The surface this nanobody covers is mostly helical, with an aromatic and aliphatic patch flanked by charged side chains. It belongs to a carboxymuconolactone decarboxylase-like domain-containing protein from Actinomycetes. Every structure and binding verdict here comes from computation, not experiment.

Target sequence: MGDAHVEGAQARQTPFTARFQDFISRYAWGEIWTDPTLSRRERSMITLTALVAHGHHDELALHVRAARRNGLTPREIGAVLLQIAVYCGVPAANSAFAVAQRVLGEEPEESEESEESEESDGETDG

Starting nanobody: QVQLVESGGGLVQAGGSLRLSCAASGFTQSIINMYWYRQAPGKEREWVAAISDYGDTTRYADSVKGRFTISRDNAKNTVYLQMNSLKPEDTAVYYCNVDAKASYLSGDSYWGQGTQVTVSA

The two are predicted to dock like this:
Amino acid sequence: MGDAHVEGAQARQTPFTARFQDFISRYAWGEIWTDPTLSRRERSMITLTALVAHGHHDELALHVRAARRNGLTPREIGAVLLQIAVYCGVPAANSAFAVAQRVLGEEPEESEESEESEESDGETDG
Amino acid sequence: QVQLVESGGGLVQAGGSLRLSCAASGFTQSIINMYWYRQAPGKEREWVAAISDYGDTTRYADSVKGRFTISRDNAKNTVYLQMNSLKPEDTAVYYCNVDAKASYLSGDSYWGQGTQVTVSA
Repeated sequence: MGDAHVEGAQARQTPFTARFQDFISRYAWGEIWTDPTLSRRERSMITLTALVAHGHHDELALHVRAARRNGLTPREIGAVLLQIAVYCGVPAANSAFAVAQRVLGEEPEESEESEESEESDGETDG
Repeated sequence: QVQLVESGGGLVQAGGSLRLSCAASGFTQSIINMYWYRQAPGKEREWVAAISDYGDTTRYADSVKGRFTISRDNAKNTVYLQMNSLKPEDTAVYYCNVDAKASYLSGDSYWGQGTQVTVSA
């Protein structure tokens, strides 16, 4: 995804799309994604929902990656998609699960596995 | 190899000023929004300020409004945070964060390593 990612706007600006690209930069990025009333994490959940509802699967794939970078876990992404099935229908959600499964499966199996701490709560027998 | 390097942190007395910088290098993607976050010891990271690609939208957390100013220099891919009237509660590690364009409507998020700001009473 990093520097090798294909970003059409990077290399192929055109006069025809210039005003549209400017509008997106000012209003989608500048106004919406900077507004702290909702966190970027929360905005990712909303964006995923809208993209599923309208069948924008290529953009959905990109926003699954963005959601991961905005702090959503794969389990949380799955919970969002499951809720979408209730309100947007099972076929739409099924297609969205297939896209998300593919994208999440492309993530490196990173080894930062256990750096972590546990919840340190450990007692069970209660 | 993408890189975000914060600088300008340090020790300053209450009421003083510091200017933080964060230089972005190695990006082949266009950088869109740039942000400052901070994390005080024992606290969660919190958002501080944001600036849009063209600089025409700036946003600030209520705790810093009127005291901090975010700006950017797109020729240098650098974002700045001018911090005035500093208070001990501004003590934190300050992090730079950017959105790098992946499509018209999506971006990848990158973080710097942080710079320490300490405000003494």

Numbering runs sequentially along each chain and follows no antibody scheme. Swaps are always in the binder, and target residues are labelled as such.

## Round 1

Binder Y35 in CDR1 hydrogen-bonds to target R40, while D99 in CDR3 forms a salt bridge with that arginine and rests against target W29. Binder K101 has no steady partner, and Y110 grazes target R69. Would Y35R, D99T, K101P and Y110R make predicted binding better or worse?

Result: Far worse. The variant cannot be placed reliably on the target. Removing an acid and adding an arginine beside target R40 probably turns attraction into repulsion.

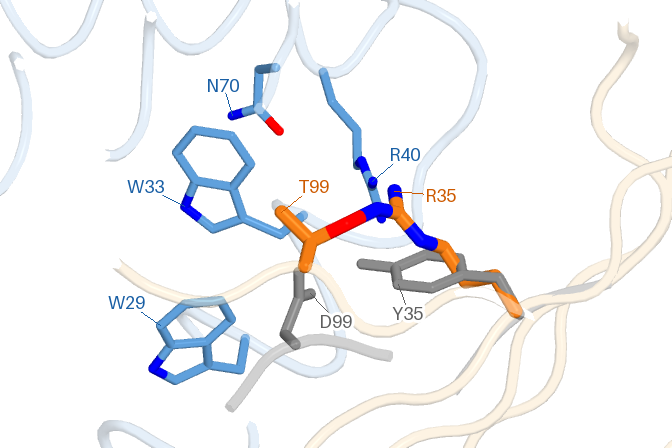
Y35R and D99T are laid onto the earlier pose, with old side chains gray, new ones orange, and target W29, W33, R40 and N70 blue. Dashes in these pictures mark polar contacts in a single prediction; some don't hold up in repeat predictions, and the text doesn't count them.

## Round 2

Binder D56 in CDR2 pairs with target R26, S106 in CDR3 lies against target H63, and binder S30 and K101 make no lasting contact. Does the S30R, D56N, K101P and S106A variant show enhanced predicted affinity over the start?

Result: No, greatly diminished. The salt bridge disappears, P101 meets target W29, and A106 touches target L62 and H63. The binder shifts, loosening its hold on target R40. The lost charge or a proline-distorted loop could be responsible.

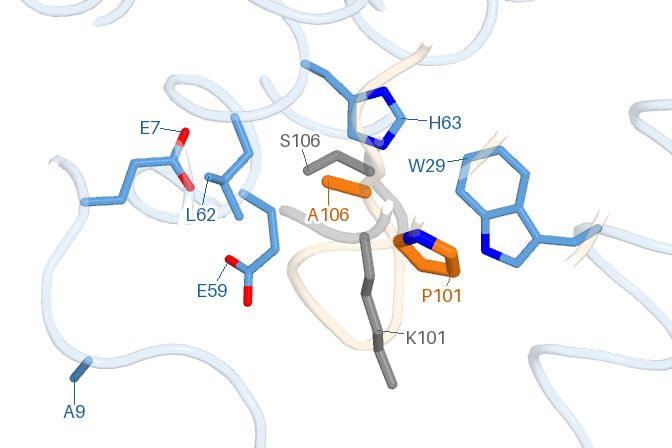
S106A and K101P are shown with target W29, E59, L62 and H63.

## Round 3

Binder N33 in CDR1 hydrogen-bonds to the backbone of target W29, Y35 and D99 hold target R40, and binder K101 is free. Are N33G, Y35I, D99Y and K101R expected to weaken binding?

Result: Yes, severely. No dependable pose emerges. The likely cost is the loss of polar partners for target W29 and R40, though no single swap can be blamed.

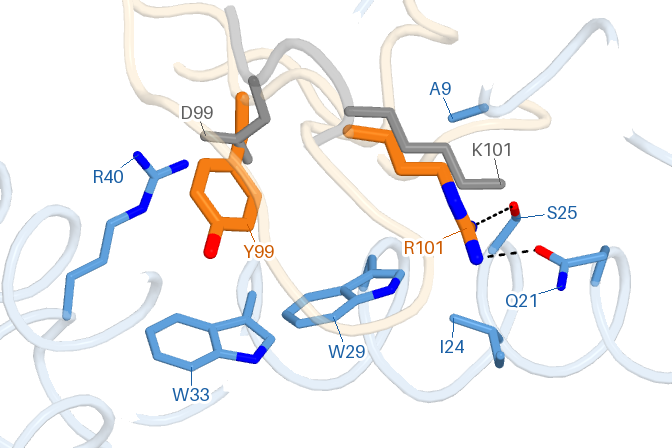
D99Y and K101R are shown with target Q21, W29, W33 and R40.

## Round 4

Binder S106 rests against target H63. Compared with the start, does the S106T version have improved predicted binding?

Result: Yes, it improves, making this the best design so far. T106 hydrogen-bonds to target E59 and H63 and nestles against target L62 and H63, although binder L105 loses its backbone bond to that histidine. Threonine's extra methyl group may add packing while steadying the hydroxyl toward its partners.

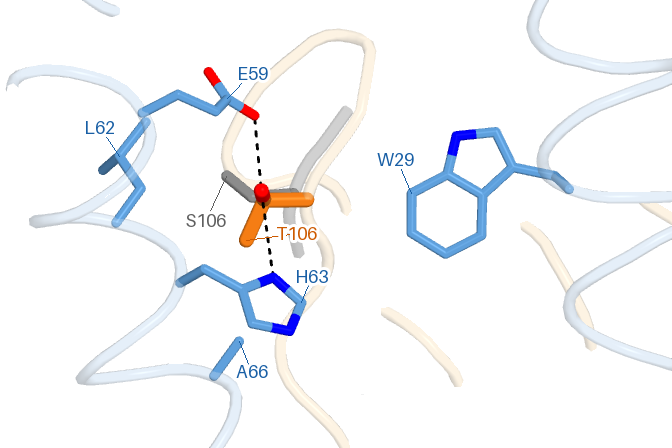
S106T is shown with target E59, L62, H63 and A66.

## Round 5

Binder Q29 in CDR1 has no regular contact with the target. Against the design carrying S106T, is Q29L predicted to be affinity-enhancing, affinity-reducing or affinity-neutral?

Result: Affinity-reducing. L29 only brushes target A9. Binder K101 gains a hydrogen bond to target Q21, but Y104 loses its backbone bond to target W29. The leucine may bury too little surface to offset that disturbance.

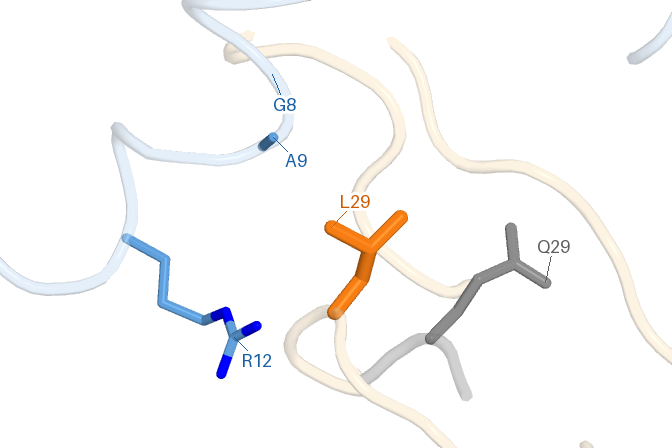
Q29L is shown with target G8, A9 and R12.

## Round 6

Binder S30, also in CDR1, lacks a steady partner. Would S30R alone make the best design so far a better or worse binder in the model?

Result: Neither, and the swap is not kept. R30 finds no partner either, which probably explains the tie. A new hydrogen bond from binder K101 to target Q21 brings no evident benefit.

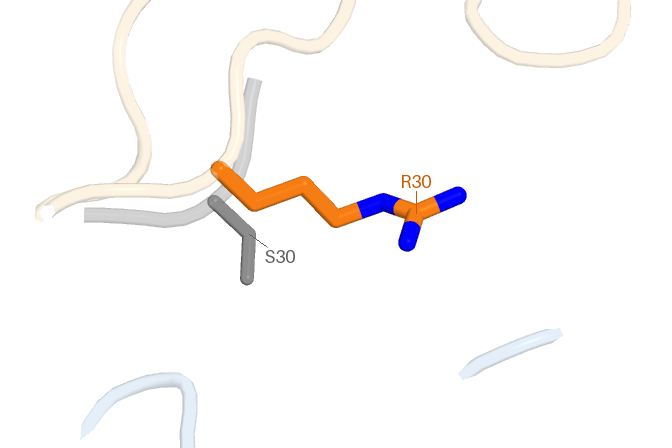
S30R is shown with no target residue near enough to draw.

## Round 7

Binder T57 in CDR2 lies on target G30 and hydrogen-bonds to target E31. In CDR3, K101 skims target Q21, A102 target L62, and G107 target W29 and A66. Do T57I, K101Q, A102L and G107P enhance predicted affinity?

Result: No, they diminish it. I57 covers target G30 and E31 without the hydrogen bond, L102 meets target L62, and P107 presses on target W29 and A66. The pose moves, however, and binder T106 loses its backbone bond to target E59. Added bulk or proline's rigidity may push the binder out of register.

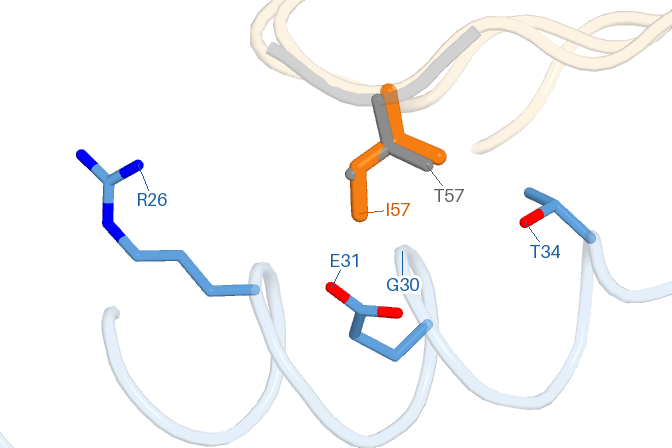
T57I is shown with target R26, G30, E31 and T34.

## Round 8

Binder I32 sits against target W29, and Y35 now hydrogen-bonds to the backbone of target W33 while leaning on target R40. Binder N97 grazes that arginine, and G107 lightly touches target W29 and A66. Do I32V, Y35D, N97W and G107E weaken modelled binding?

Result: Yes, sharply. With no trustworthy pose, the new contacts are unknown. Tryptophan may crowd target R40, and glutamate may bring too much size and charge beside target W29.

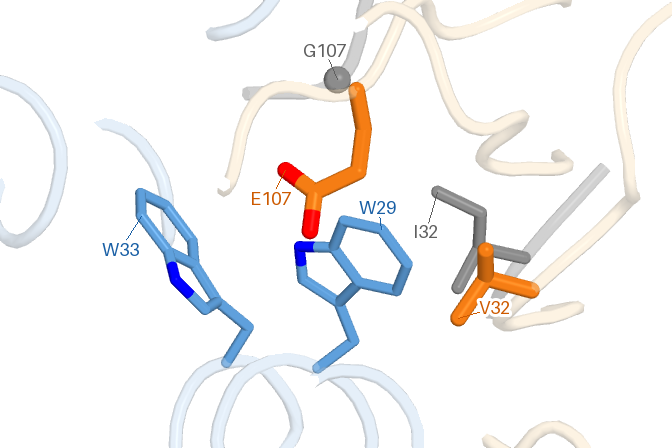
G107E and I32V are shown with target W29 and W33.

## Round 9

Binder R59 in CDR2 forms a salt bridge with target E31 and hydrogen-bonds to target T34, while Y35 contacts target W33 and R40. In CDR3, S103 bonds to target E59, and Y104 covers target F20, Q21 and I24. Do Y35A, R59L, S103N and Y104D improve predicted binding over the best design so far?

Result: No, it declines steeply. The model cannot settle on a placement. Plausibly, leucine cannot replace arginine's polar bonds, and aspartate suits the greasy patch at target F20 and I24 poorly.

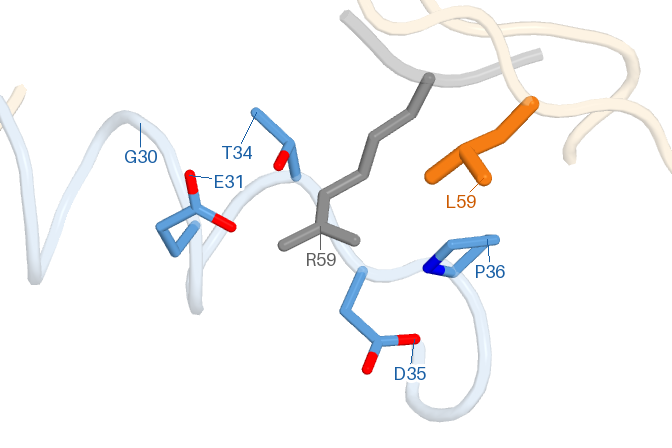
R59L is shown with target E31, T34, D35 and P36.

## Round 10

Binder D53 in CDR2 grazes target S25, and Y104 hydrogen-bonds to target Q21 within the patch it covers. Binder G107 skims target W29, and S109 now rests on target R69. Is the combination of D53V, Y104L, G107A and S109T predicted to be affinity-enhancing, affinity-reducing or affinity-neutral?

Result: Affinity-enhancing, and all four swaps carry forward. L104 still covers the patch, without the bond to target Q21, and A107 settles against target W29, which binder D99 stops touching. T109 hydrogen-bonds to target R40, R69 and N70, and binder framework residue Y37 also bonds to target R40. V53 remains marginal. Snugger packing and a richer polar network probably help, but their shares cannot be separated.

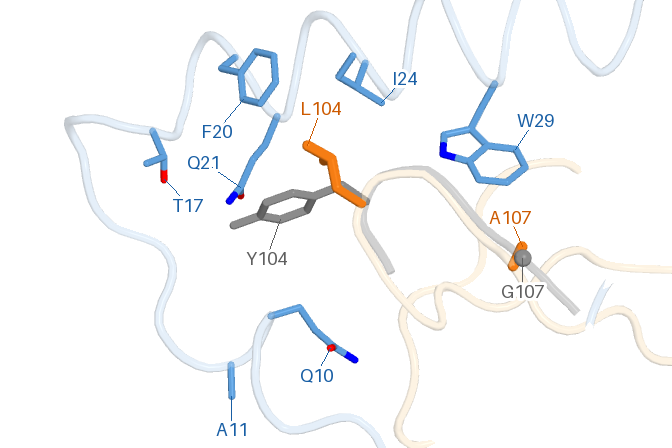
Y104L and G107A are shown with target F20, Q21, I24 and W29.

## Round 11

Binder D56 and D99 form salt bridges with target R26 and R40 respectively, S103 bonds to target E59, and A107 touches target W29. Would D56W, D99E, S103F and A107F make expected binding better or worse?

Result: Far worse. No credible pose is found. Large aromatic rings probably overfill sites that hold small residues, while also removing partners for target R26 and E59.

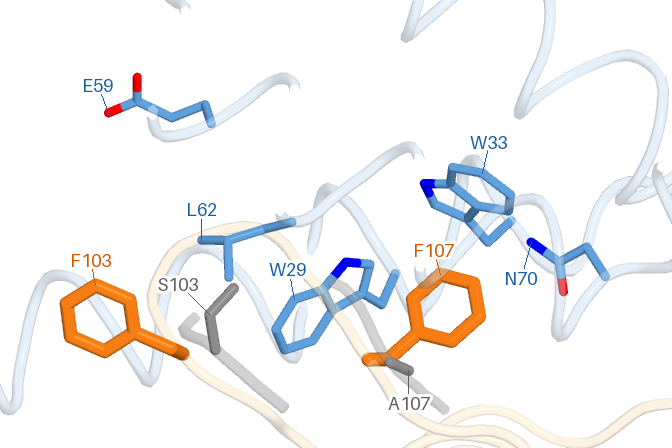
A107F and S103F are shown with target W29, W33, E59 and L62.

## Round 12

Binder N33 bonds to the backbone of target W29, Y35 leans on target R40, L104 covers target F20 and I24, and T109 bonds to target R40, R69 and N70. Does the N33D, Y35F, L104K and T109E variant show enhanced computed affinity?

Result: No, greatly diminished. The binding geometry becomes uncertain. Lysine would put charge on a hydrophobic patch, and aspartate lacks asparagine's hydrogen-bond donor, so either could contribute.

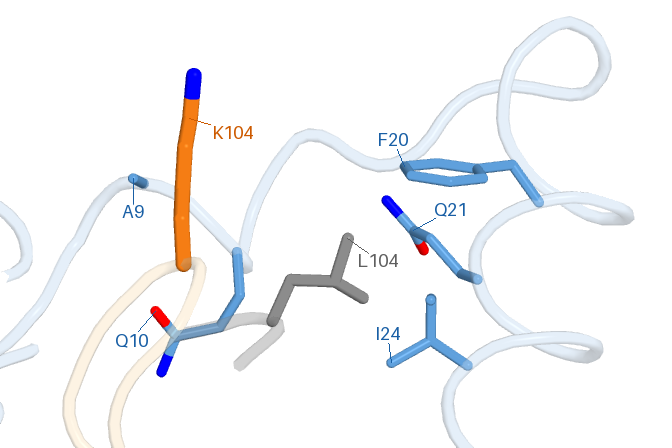
L104K is laid onto the earlier pose beside target F20, Q21 and I24.

## Round 13

Binder D108 in CDR3 forms salt bridges with target R65 and R69. Binder N33, R59 and S103 bond to target W29, E31 and E59 respectively. Are N33L, R59Y, S103Y and D108R predicted to weaken binding?

Result: Yes, by a wide margin. The variant has no convincing placement. An arginine facing target arginines probably repels them, and the other swaps may break polar links across the site.

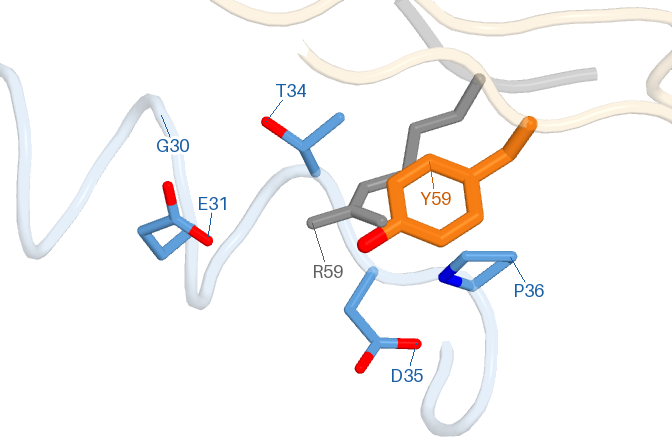
R59Y is shown with target E31, T34, D35 and P36.

## Round 14

Binder S30 remains unpartnered, and T57 touches target G30 and bonds to target E31. Binder K101 brushes target Q10, and A102 skims target E7, Q10 and R65. Compared with the best design so far, do S30R, T57V, K101Q and A102V improve predicted binding?

Result: Yes, it improves, and all four are kept. R30 hydrogen-bonds to target S25, V57 lies against target G30 and E31, and Q101 and V102 graze target W29 and L62 respectively. Valine matches threonine's shape and may fit more easily than round 7's isoleucine. S30R alone is neutral in round 6, so any benefit from it seems to depend on its surroundings.

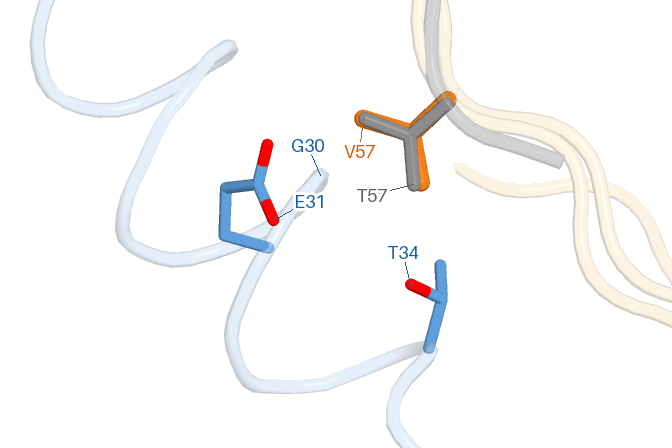
T57V is shown with target G30, E31 and T34.

## Round 15

Binder Y35 rests on target R40, D56 pairs with target R26, R59 pairs with target E31, and L104 covers target F20, Q21 and I24. Are Y35W, D56G, R59I and L104S together affinity-enhancing, affinity-reducing or affinity-neutral in the model?

Result: Strongly affinity-reducing. W35 touches target T34 and R40, and I59 touches target T34 and P36, but the salt bridges to target R26 and E31 vanish. S104 offers only a hydrogen bond to target Q21. The new contacts apparently cannot repay the lost charge pairing and hydrophobic cover.

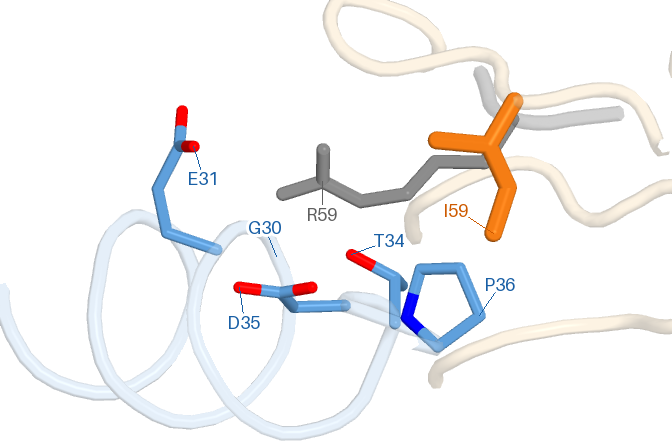
R59I is shown with target E31, T34, D35 and P36.

## Round 16

Binder Q29 grazes target Q10, and L104 covers target F20, Q21 and I24. Binder T106 hydrogen-bonds to target E59 and H63, and T109 to target R40. Would Q29S, L104Y, T106V and T109S make predicted binding better or worse?

Result: Worse. V106 still touches target L62 and H63 but makes no hydrogen bonds, and Y104 misses target I24. Binder S109 keeps the bond to target R40, while S29 has no partner. Losing the hydroxyl at binder position 106 is a plausible cause, though it is not isolated here.

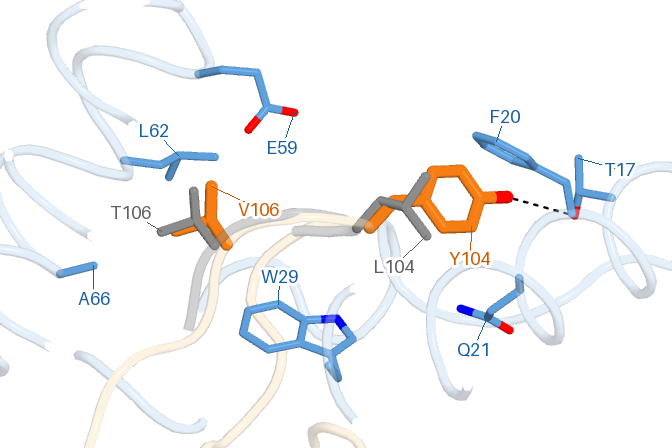
L104Y and T106V are shown with target F20, Q21, E59 and L62.

## What the target wants

The best design overall comes from round 14, and its predicted binding is far better than the start's. It carries S30R, D53V, T57V, K101Q, A102V, Y104L, S106T, G107A and S109T.

Final nanobody: QVQLVESGGGLVQAGGSLRLSCAASGFTQRIINMYWYRQAPGKEREWVAAISVYGDVTRYADSVKGRFTISRDNAKNTVYLQMNSLKPEDTAVYYCNVDAQVSLLTADTYWGQGTQVTVSA

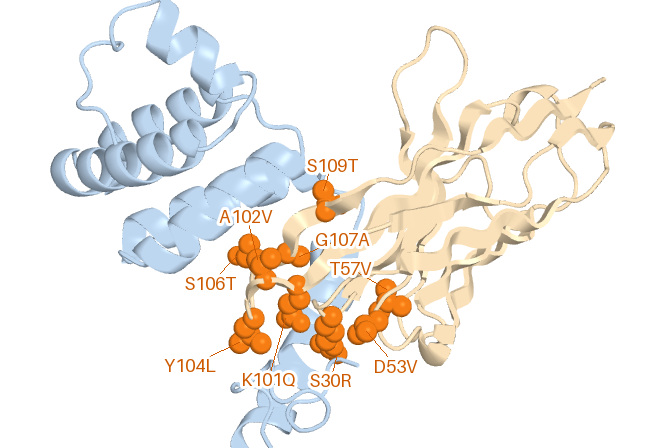
The final complex shows the target in pale blue and the binder in pale orange, with side chains that differ from the start as orange spheres.

The predictions favor matched charges around the site: binder D56, D99 and D108 facing target R26, R40 and R65, and binder R59 facing target E31. They also favor surrounding target R40 with binder Y35, Y37, N97 and T109, and meeting target W29 with binder I32, the amide of N33 and a small side chain such as A107.

In CDR3, the preferred pattern is a hydrophobic leucine at 104 over target F20 and I24, with small hydroxyl-bearing residues at 103 and 106 beside target E59. Threonine at 106 is the only gain shown by a single swap. The others, including compact valine at binder position 57, succeed as parts of groups.

The predictions disfavor removing or reversing the paired charges, charged or small polar residues at binder position 104, bulky rings at 103 or 107, proline at 101 or 107, and leucine at 29. All but the last of these warnings come from combined swaps, so they are less certain for any one position.